Variants of a minibinder against an N-acetyltransferase domain-containing protein

The target was an N-acetyltransferase domain-containing protein, modelled with this sequence: MTHQFAVLTQPQAETIAYTWHYEGDYSFYNMEADQDDLAEFLDVEQRGQSVFAITSDGELVGFVSVAPTDAETVDIGLGMKPDLTGNGSGRTFVTSILDFVKATYSPHRITLSVAAFNVRAIRVYETCGFKQTGSFQQSTNGSTFAFIQMERQESPQNQPF

The starting binder had 90 residues: MIRSRGPGSTSFGDALKPFMQELAKYPPKYRRELKRRARPHFRRFQRKLKRVADSDLDEREKARRRAELGAELHRQIKRAYEEVKREAEQ

A model of the two together, with the target as the first chain:
């Protein structure tokens, strides 16, 4: 499966925001579940040149956002299309993102945060070389959720593949 | 389910996150003020990223330039954070 990356367009952002719905407890990840996050995602200025659509054979399959958090570190946000999840393609999807981020930003370190209840994603990130480095609480939709901070080092001797 | 962060994360919000966490112990107006002061720096960063993307530089040089731009943005946001923190402590 070959993934292509391009800056997310407004129609793609709207498709993700309004049509990507996750099942059960994962509905936490529906973009419409938090109005502030929804508004930020739909704002072309706040996405800028740093949020990318991921396509495979011309079909939108996911997205990644990249944010610098210090001189050597980028933090990523990512999401896979709902109907593609749970079919074993998660490691390949994440690996493609890491290759893209490494080639595009040359970071020394890549971080992400993930809701603590999302144990499947945490396992995938660990198989991709991420380690848990901390936790924090964040309020969303009037509730407080635990998040796990994860980190991967990008040295020449520590290749992600 | 392969998702990170919470719903709707953006690169602007995430660039501010370490500083927003530090400001959580002060009234909410200080987090709003940081956002306001940081936004022009983020807008310039995005314009410079577009110029790099549109340039004739090879991919290795583009990556180096993006890393330099990210470091510049971080320094600008950090300075804005330090100003807001000082005001919050007065």
């Amino acid at each position: 499966m070959t993934h292509q990356f391009a800056v997310l367009t407004q129609p793609q952002a709207e498709t993700i925001a309004y049509t990507w719905h996750y099942e059960g407890d994962y509905s936490f990840y529906n973009m419409e579940a938090d109005q502030d996050d929804l508004a930020e995602f739909l704002d072309v200025e706040q996405r800028g040149q740093s949020v990318f659509a991921i396509t495979s054979d011309g079909e939108l399959v996911g997205f990644v956002s990249v944010a610098p958090t210090d001189a050597e570190t980028v933090d990523i946000g990512l999401g896979m299309k709902p109907d593609l999840t749970g079919n074993g393609s998660g490691r390949t999807f994440v690996t493609s993102i890491l290759d893209f981020v490494k080639a595009t930003y040359s970071p020394h370190r890549i971080t992400l945060s993930v809701a603590a209840f999302n144990v499947r994603a945490i396992r995938v990130y660990e198989t991709c070389g991420f380690k848990q480095t901390g936790s924090f609480q964040q309020s969303t939709n009037g509730s407080t959720f635990a998040f796990i901070q994860m980190e991967r080092q990008e040295s020449p001797q520590n290749q992600p593949f | 389910m392969i998702r990170s962060r919470g719903p709707g994360s953006t690169s602007f919000g995430d660039a501010l996150k370490p500083f927003m966490q530090e400001l959580a112990k002060y009234p909410p107006k200080y987090r709003r003020e940081l956002k306001r002061r940081a936004r022009p720096h983020f807008r310039r960063f995005q314009r410079k990223l577009k110029r790099v993307a549109d340039s004739d530089l090879d991919e290795r040089e583009k990556a180096r330039r993006r890393a330099e731009l990210g470091a510049e943005l971080h320094r600008q946001i950090k300075r804005a954070y330090e100003e807001v923190k000082r005001e919050a402590e007065q």

The site had two parts. The binder's N-terminal loop ran along the target strands bearing L78, M80 and S113, with binder M1 among target Y22, Y26 and Y29. The binder's three helices covered an adjoining surface that included target E40, E45 to S50, A67 to A71 and Y105. All structures and effects on binding described here were computed, not measured.

The first step was K50->L, in the binder's second helix, where the lysine rested against target Q49. Computed against the starting design, the change was strongly negative for binding. The variant could not be placed reliably on the target. Leucine lacks lysine's charge and reach, which may matter beside a polar target loop. The starting design remained the current lead.

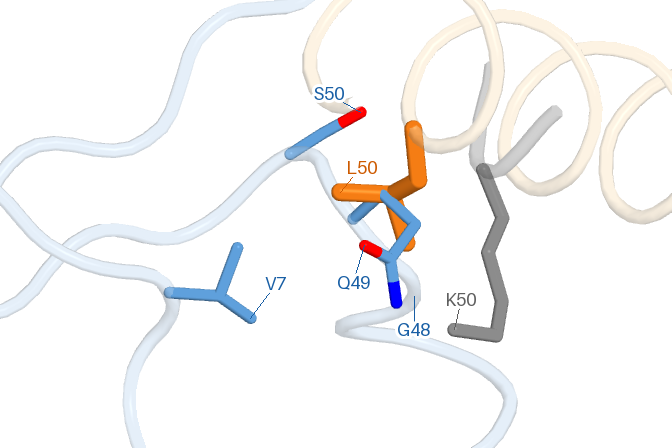
K50->L overlaid on the earlier pose, with the old side chain gray, the new one orange and target V7, G48, Q49 and S50 blue. Here and below, any dashes link polar atoms that lie close in one sampled model; some don't hold up in repeat predictions, and the text doesn't count them.

R3->K changed a binder loop arginine that lay against target Y22, Y29 and G79 and hydrogen-bonded to the backbones of Y29 and L78. The variant roughly kept its predicted affinity and was not carried forward. Lysine still met target Y29 and G79, and its backbone still bonded to Y125, but the side-chain hydrogen bonds and Y22 contact were gone. Binder S4 gained contact with target L112. A long, positive side chain may be sufficient here.

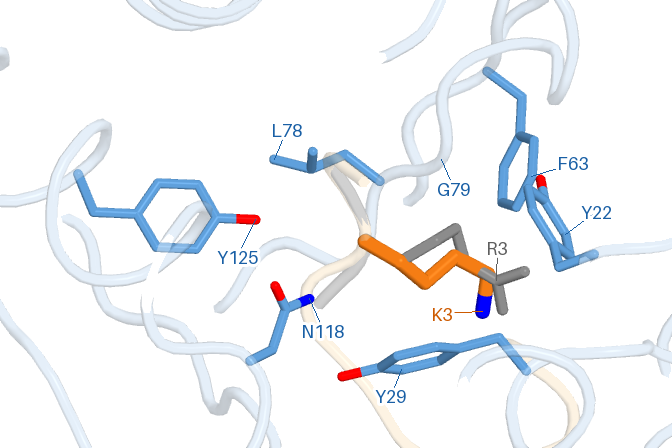
R3->K with target Y22, Y29, L78, G79 and Y125.

K17->M replaced a lysine in the binder's first helix that only grazed target S113, F136 and Q138. With it, the binder was predicted to rank far below the current lead. No dependable bound structure emerged. Such light contacts did not explain the loss, though the positive charge may have helped on this acidic target.

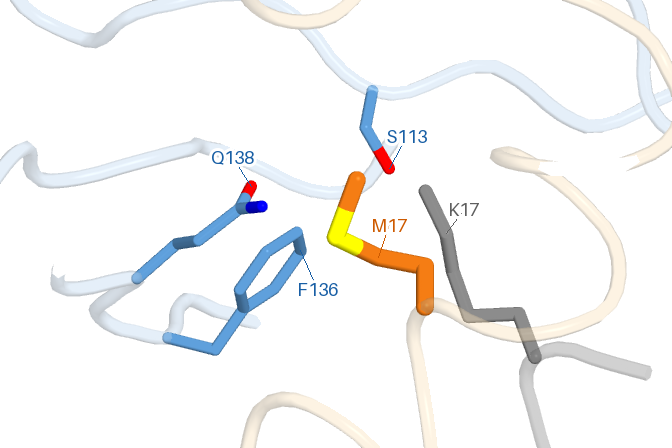
K17->M with target S113, F136 and Q138.

Q46->N shortened a glutamine in the binder's second helix that touched target G48 and hydrogen-bonded to S50 and the backbone of Q49. Computed against the current lead, it was flat for binding and was set aside. Asparagine kept the target G48 and Q49 interactions but lost the bond to S50, which therefore seemed dispensable. Binder R3 also picked up contact with target F63.

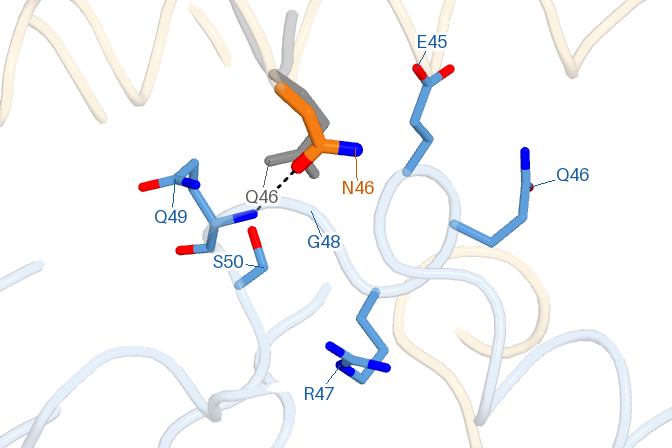
Binder Q46->N with the target stretch from E45 to S50.

L73->K put a charge in the binder's third helix, where leucine made marginal contact with target P68. The variant lost much of its predicted affinity, and its position on the target was uncertain. Lysine may be a poor neighbor for the nonpolar proline ring, or it may have disturbed the binder's own helical packing.

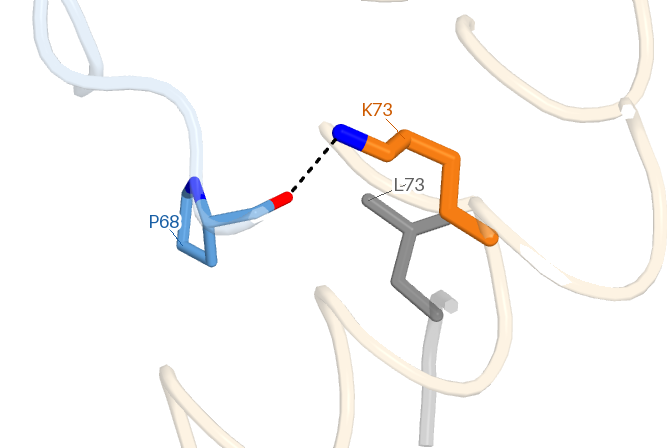
L73->K beside target P68.

K50->V returned to the binder lysine lying against target Q49. With valine, the design was expected to rank far below the current lead as a binder. The model gave no trustworthy complex. Valine is a poor helix former, but helix-friendly leucine had also fared badly, so the loss of a long, charged side chain was the likelier shared cause.

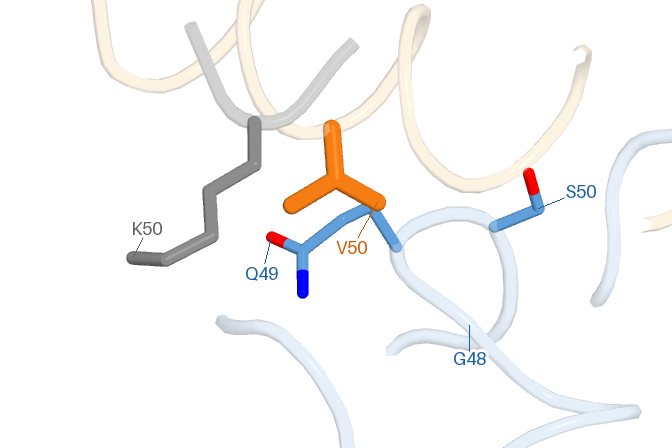
K50->V overlaid on the earlier pose, with target G48, Q49 and S50.

F45->Y added a hydroxyl to a ring in the binder's second helix that sat against target P68. The computed effect was positive for binding, and the variant became the current lead. Tyrosine kept the proline contact, a pairing that generally suits aromatic rings. No new hydrogen bond to the target appeared, so the contacts left the gain unexplained.

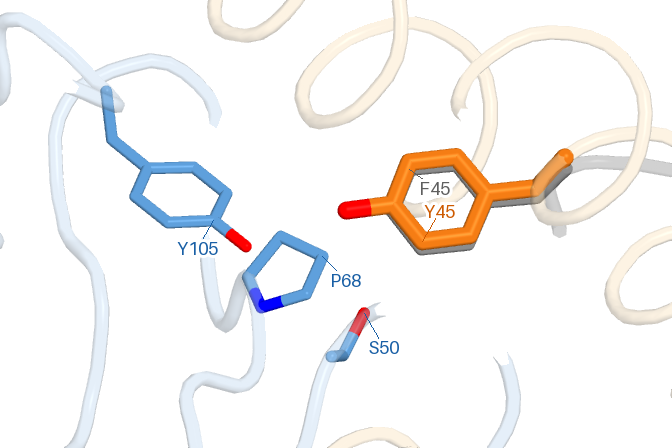
F45->Y with target S50, P68 and Y105.

R5->G removed a side chain from the binder's loop. The arginine had formed a salt bridge with target D75, hydrogen-bonded to S65 and the backbones of D75 and I76, and leaned on I76 and G77. The variant gained predicted affinity and became the current lead, with Y45 retained. Glycine kept only the existing backbone-to-backbone bond with target S113. Elsewhere, binder R3 bonded to the target L78 backbone, binder S4 met target L112, and the binder G8 backbone bonded to target D37. Less bulk and more flexibility may have let the loop settle better, outweighing the lost interactions.

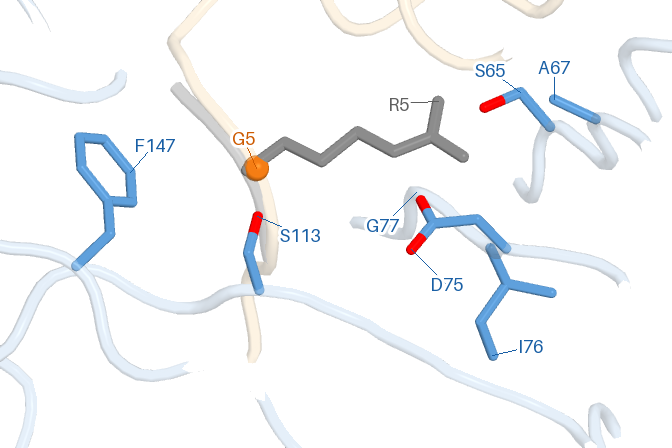
R5->G with target S65, D75, I76, G77 and S113.

I2->L altered the binder loop residue lodged among target M80, G90, F93, A121 and V124. With leucine, the binder was predicted to rank alongside the current lead, which stayed in place. Leucine preserved those contacts and the backbone bond to target M80, and also reached V94 and Y125, while binder G8 lost its bond to target D37. This hydrophobic pocket appeared to accept either isomer.

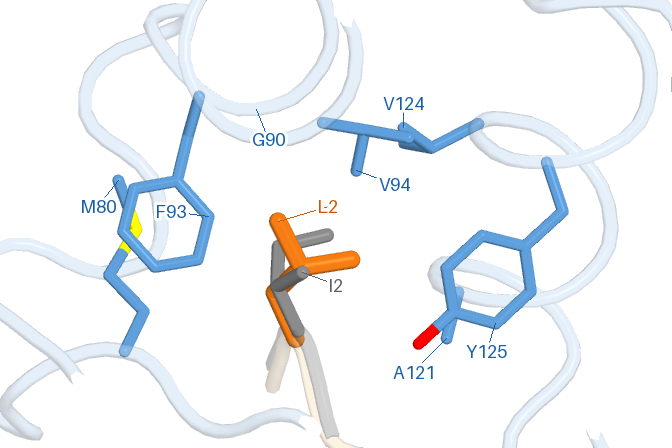
I2->L with target M80, F93, V94, A121, V124 and Y125.

L49->S exchanged a leucine in the binder's second helix, in contact with target Q49, for a small polar residue. Computed against the current lead, it was strongly negative for binding. No reliable binding arrangement was found. Serine offers little nonpolar surface and favors helices less, so it may have weakened both the contact and the helix behind it.

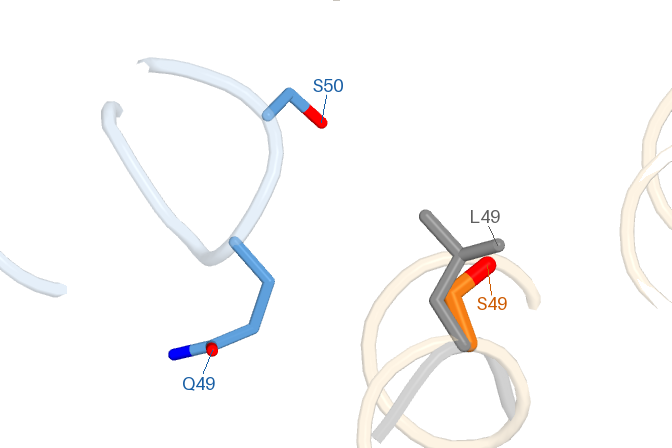
Binder L49->S with target Q49 and S50.

F42->W enlarged a ring in the binder's second helix that lay against target Q46. The variant gained modelled affinity and became the current lead, keeping Y45 and G5. Tryptophan hydrogen-bonded to the target Q46 backbone and rested on S50. Binder R39 gained a salt bridge with target E40, and binder M1 and P7 reached target T85 and A33, respectively. Binder S4 lost its interactions with target I76 and L112, as did binder G8 with target D37. The indole NH, a donor that phenylalanine lacks, plausibly helped, although the wider shifts may also have contributed.

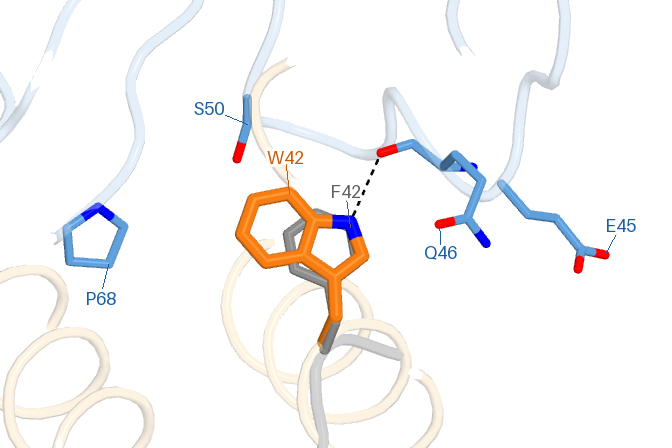
F42->W with target E45, Q46, S50 and P68.

F12->K replaced a phenylalanine in the binder's first helix that just brushed target E40 and Q46. With lysine, the binder was predicted to fall far below the current lead. It could not be positioned with confidence, despite the prospect of pairing with target E40. The faint contacts did not account for this; the ring may instead have supported the binder's fold.

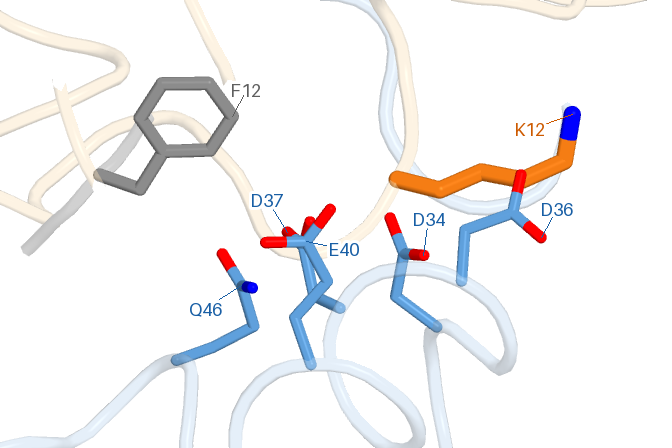
F12->K overlaid on the earlier pose, with target D34, D36, D37, E40 and Q46.

Q21->R lengthened a residue in the binder's first helix that scarcely reached target F136. The computed result was flat for binding, and the current lead was kept. Arginine lay more fully against F136, but binder M1 lost contact with target T85, and binder R3 with target G79. These small shifts may have offset one another.

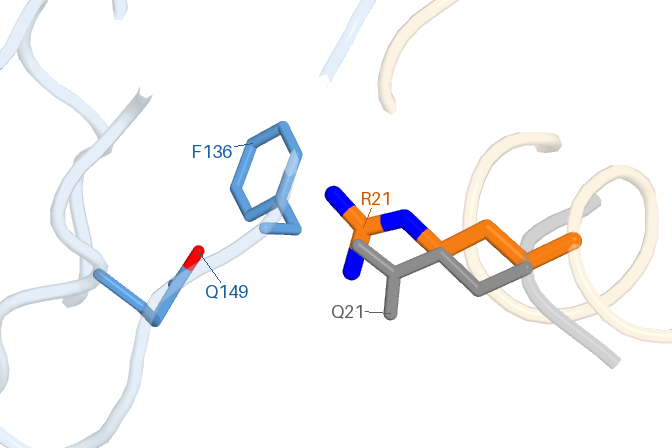
Q21->R with target F136 and Q149.

S4->T added a methyl group to a binder loop serine whose side chain and backbone both hydrogen-bonded to the target L78 backbone. The variant kept about the same predicted affinity and was not adopted. Threonine preserved those bonds and nestled against target L78, L112 and Y125, while binder R3 lost its bond to target L78 and its contact with G79. Closer packing here seemed to come at a neighbor's expense.

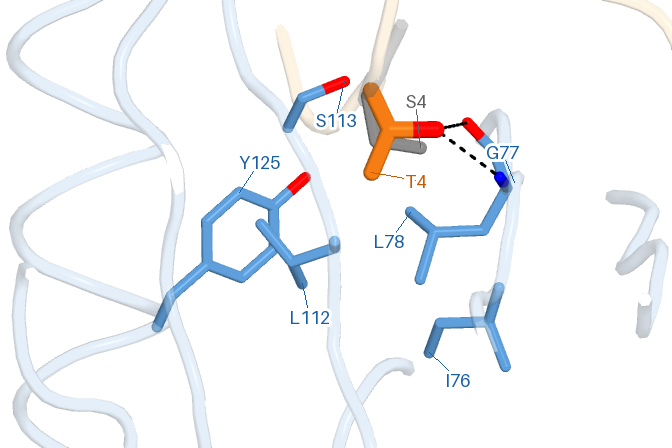
S4->T with target I76, L78, L112, S113 and Y125.

S11->T changed a serine in the binder's first helix that lightly touched target Q46, S50, V51 and S65 to A67. With threonine, the design was expected to bind about as well as the current lead, which it did not replace. Threonine made firmer contact with target S65 and A67, and binder G8, S9 and T10 engaged target D37, while binder R3 lost target G79. The contacts did not show why these additions brought no clear benefit.

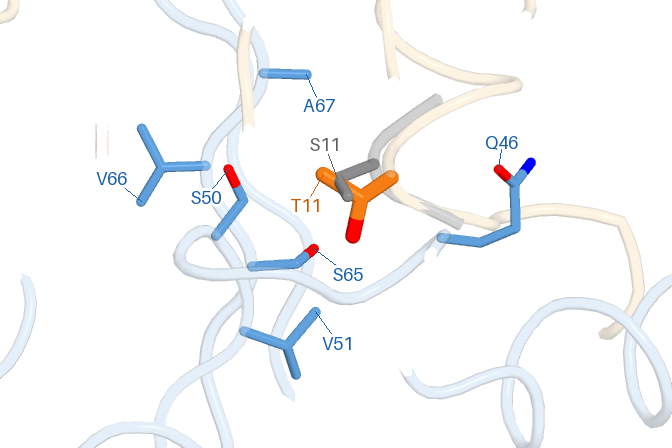
S11->T with target Q46, S50, V51, S65, V66 and A67.

The best design overall carried R5->G/F42->W/F45->Y. It had a confidently modelled interface and was predicted to bind far better than the start. Its sequence was: MIRSGGPGSTSFGDALKPFMQELAKYPPKYRRELKRRARPHWRRYQRKLKRVADSDLDEREKARRRAELGAELHRQIKRAYEEVKREAEQ

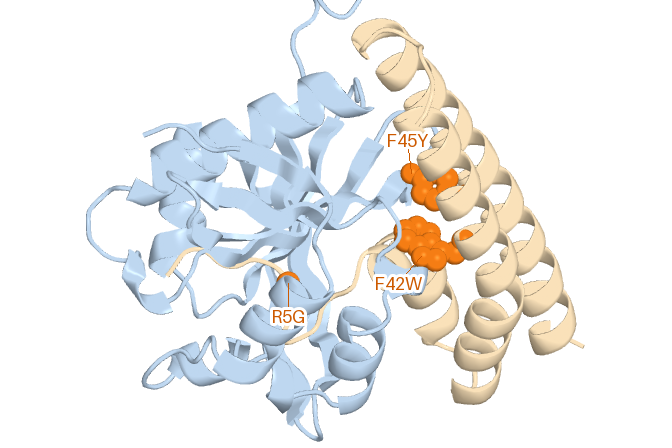
The final complex, with the target pale blue, the binder pale orange and R5->G/F42->W/F45->Y marked by orange spheres.

The predictions favored a binder whose N-terminal loop paired its backbone with target L78, M80 and S113. In that loop, M1 sat among target tyrosines but was never varied, position 2 accepted isoleucine or leucine, position 3 arginine or lysine, and position 4 serine or threonine. Glycine was preferred at position 5, even over a well-connected arginine. On the binder's second helix, the favored residues were tryptophan at 42 for the target Q46 backbone and S50, tyrosine at 45 for target P68, either amide at 46, and leucine at 49 and lysine at 50 beside target Q49.

The predictions also favored keeping binder F12, K17 and L73, however slight their contacts looked when tested. In the final model, binder K17 formed a salt bridge with target D75 and a hydrogen bond with S113, and binder L73 rested on target P68. The changes to avoid in the binder were nonpolar replacements for K17 or K50, lysine in place of F12 or L73, and serine in place of L49. Extra contacts alone, as at binder positions 2, 4, 11 and 21, were not enough to improve predicted binding.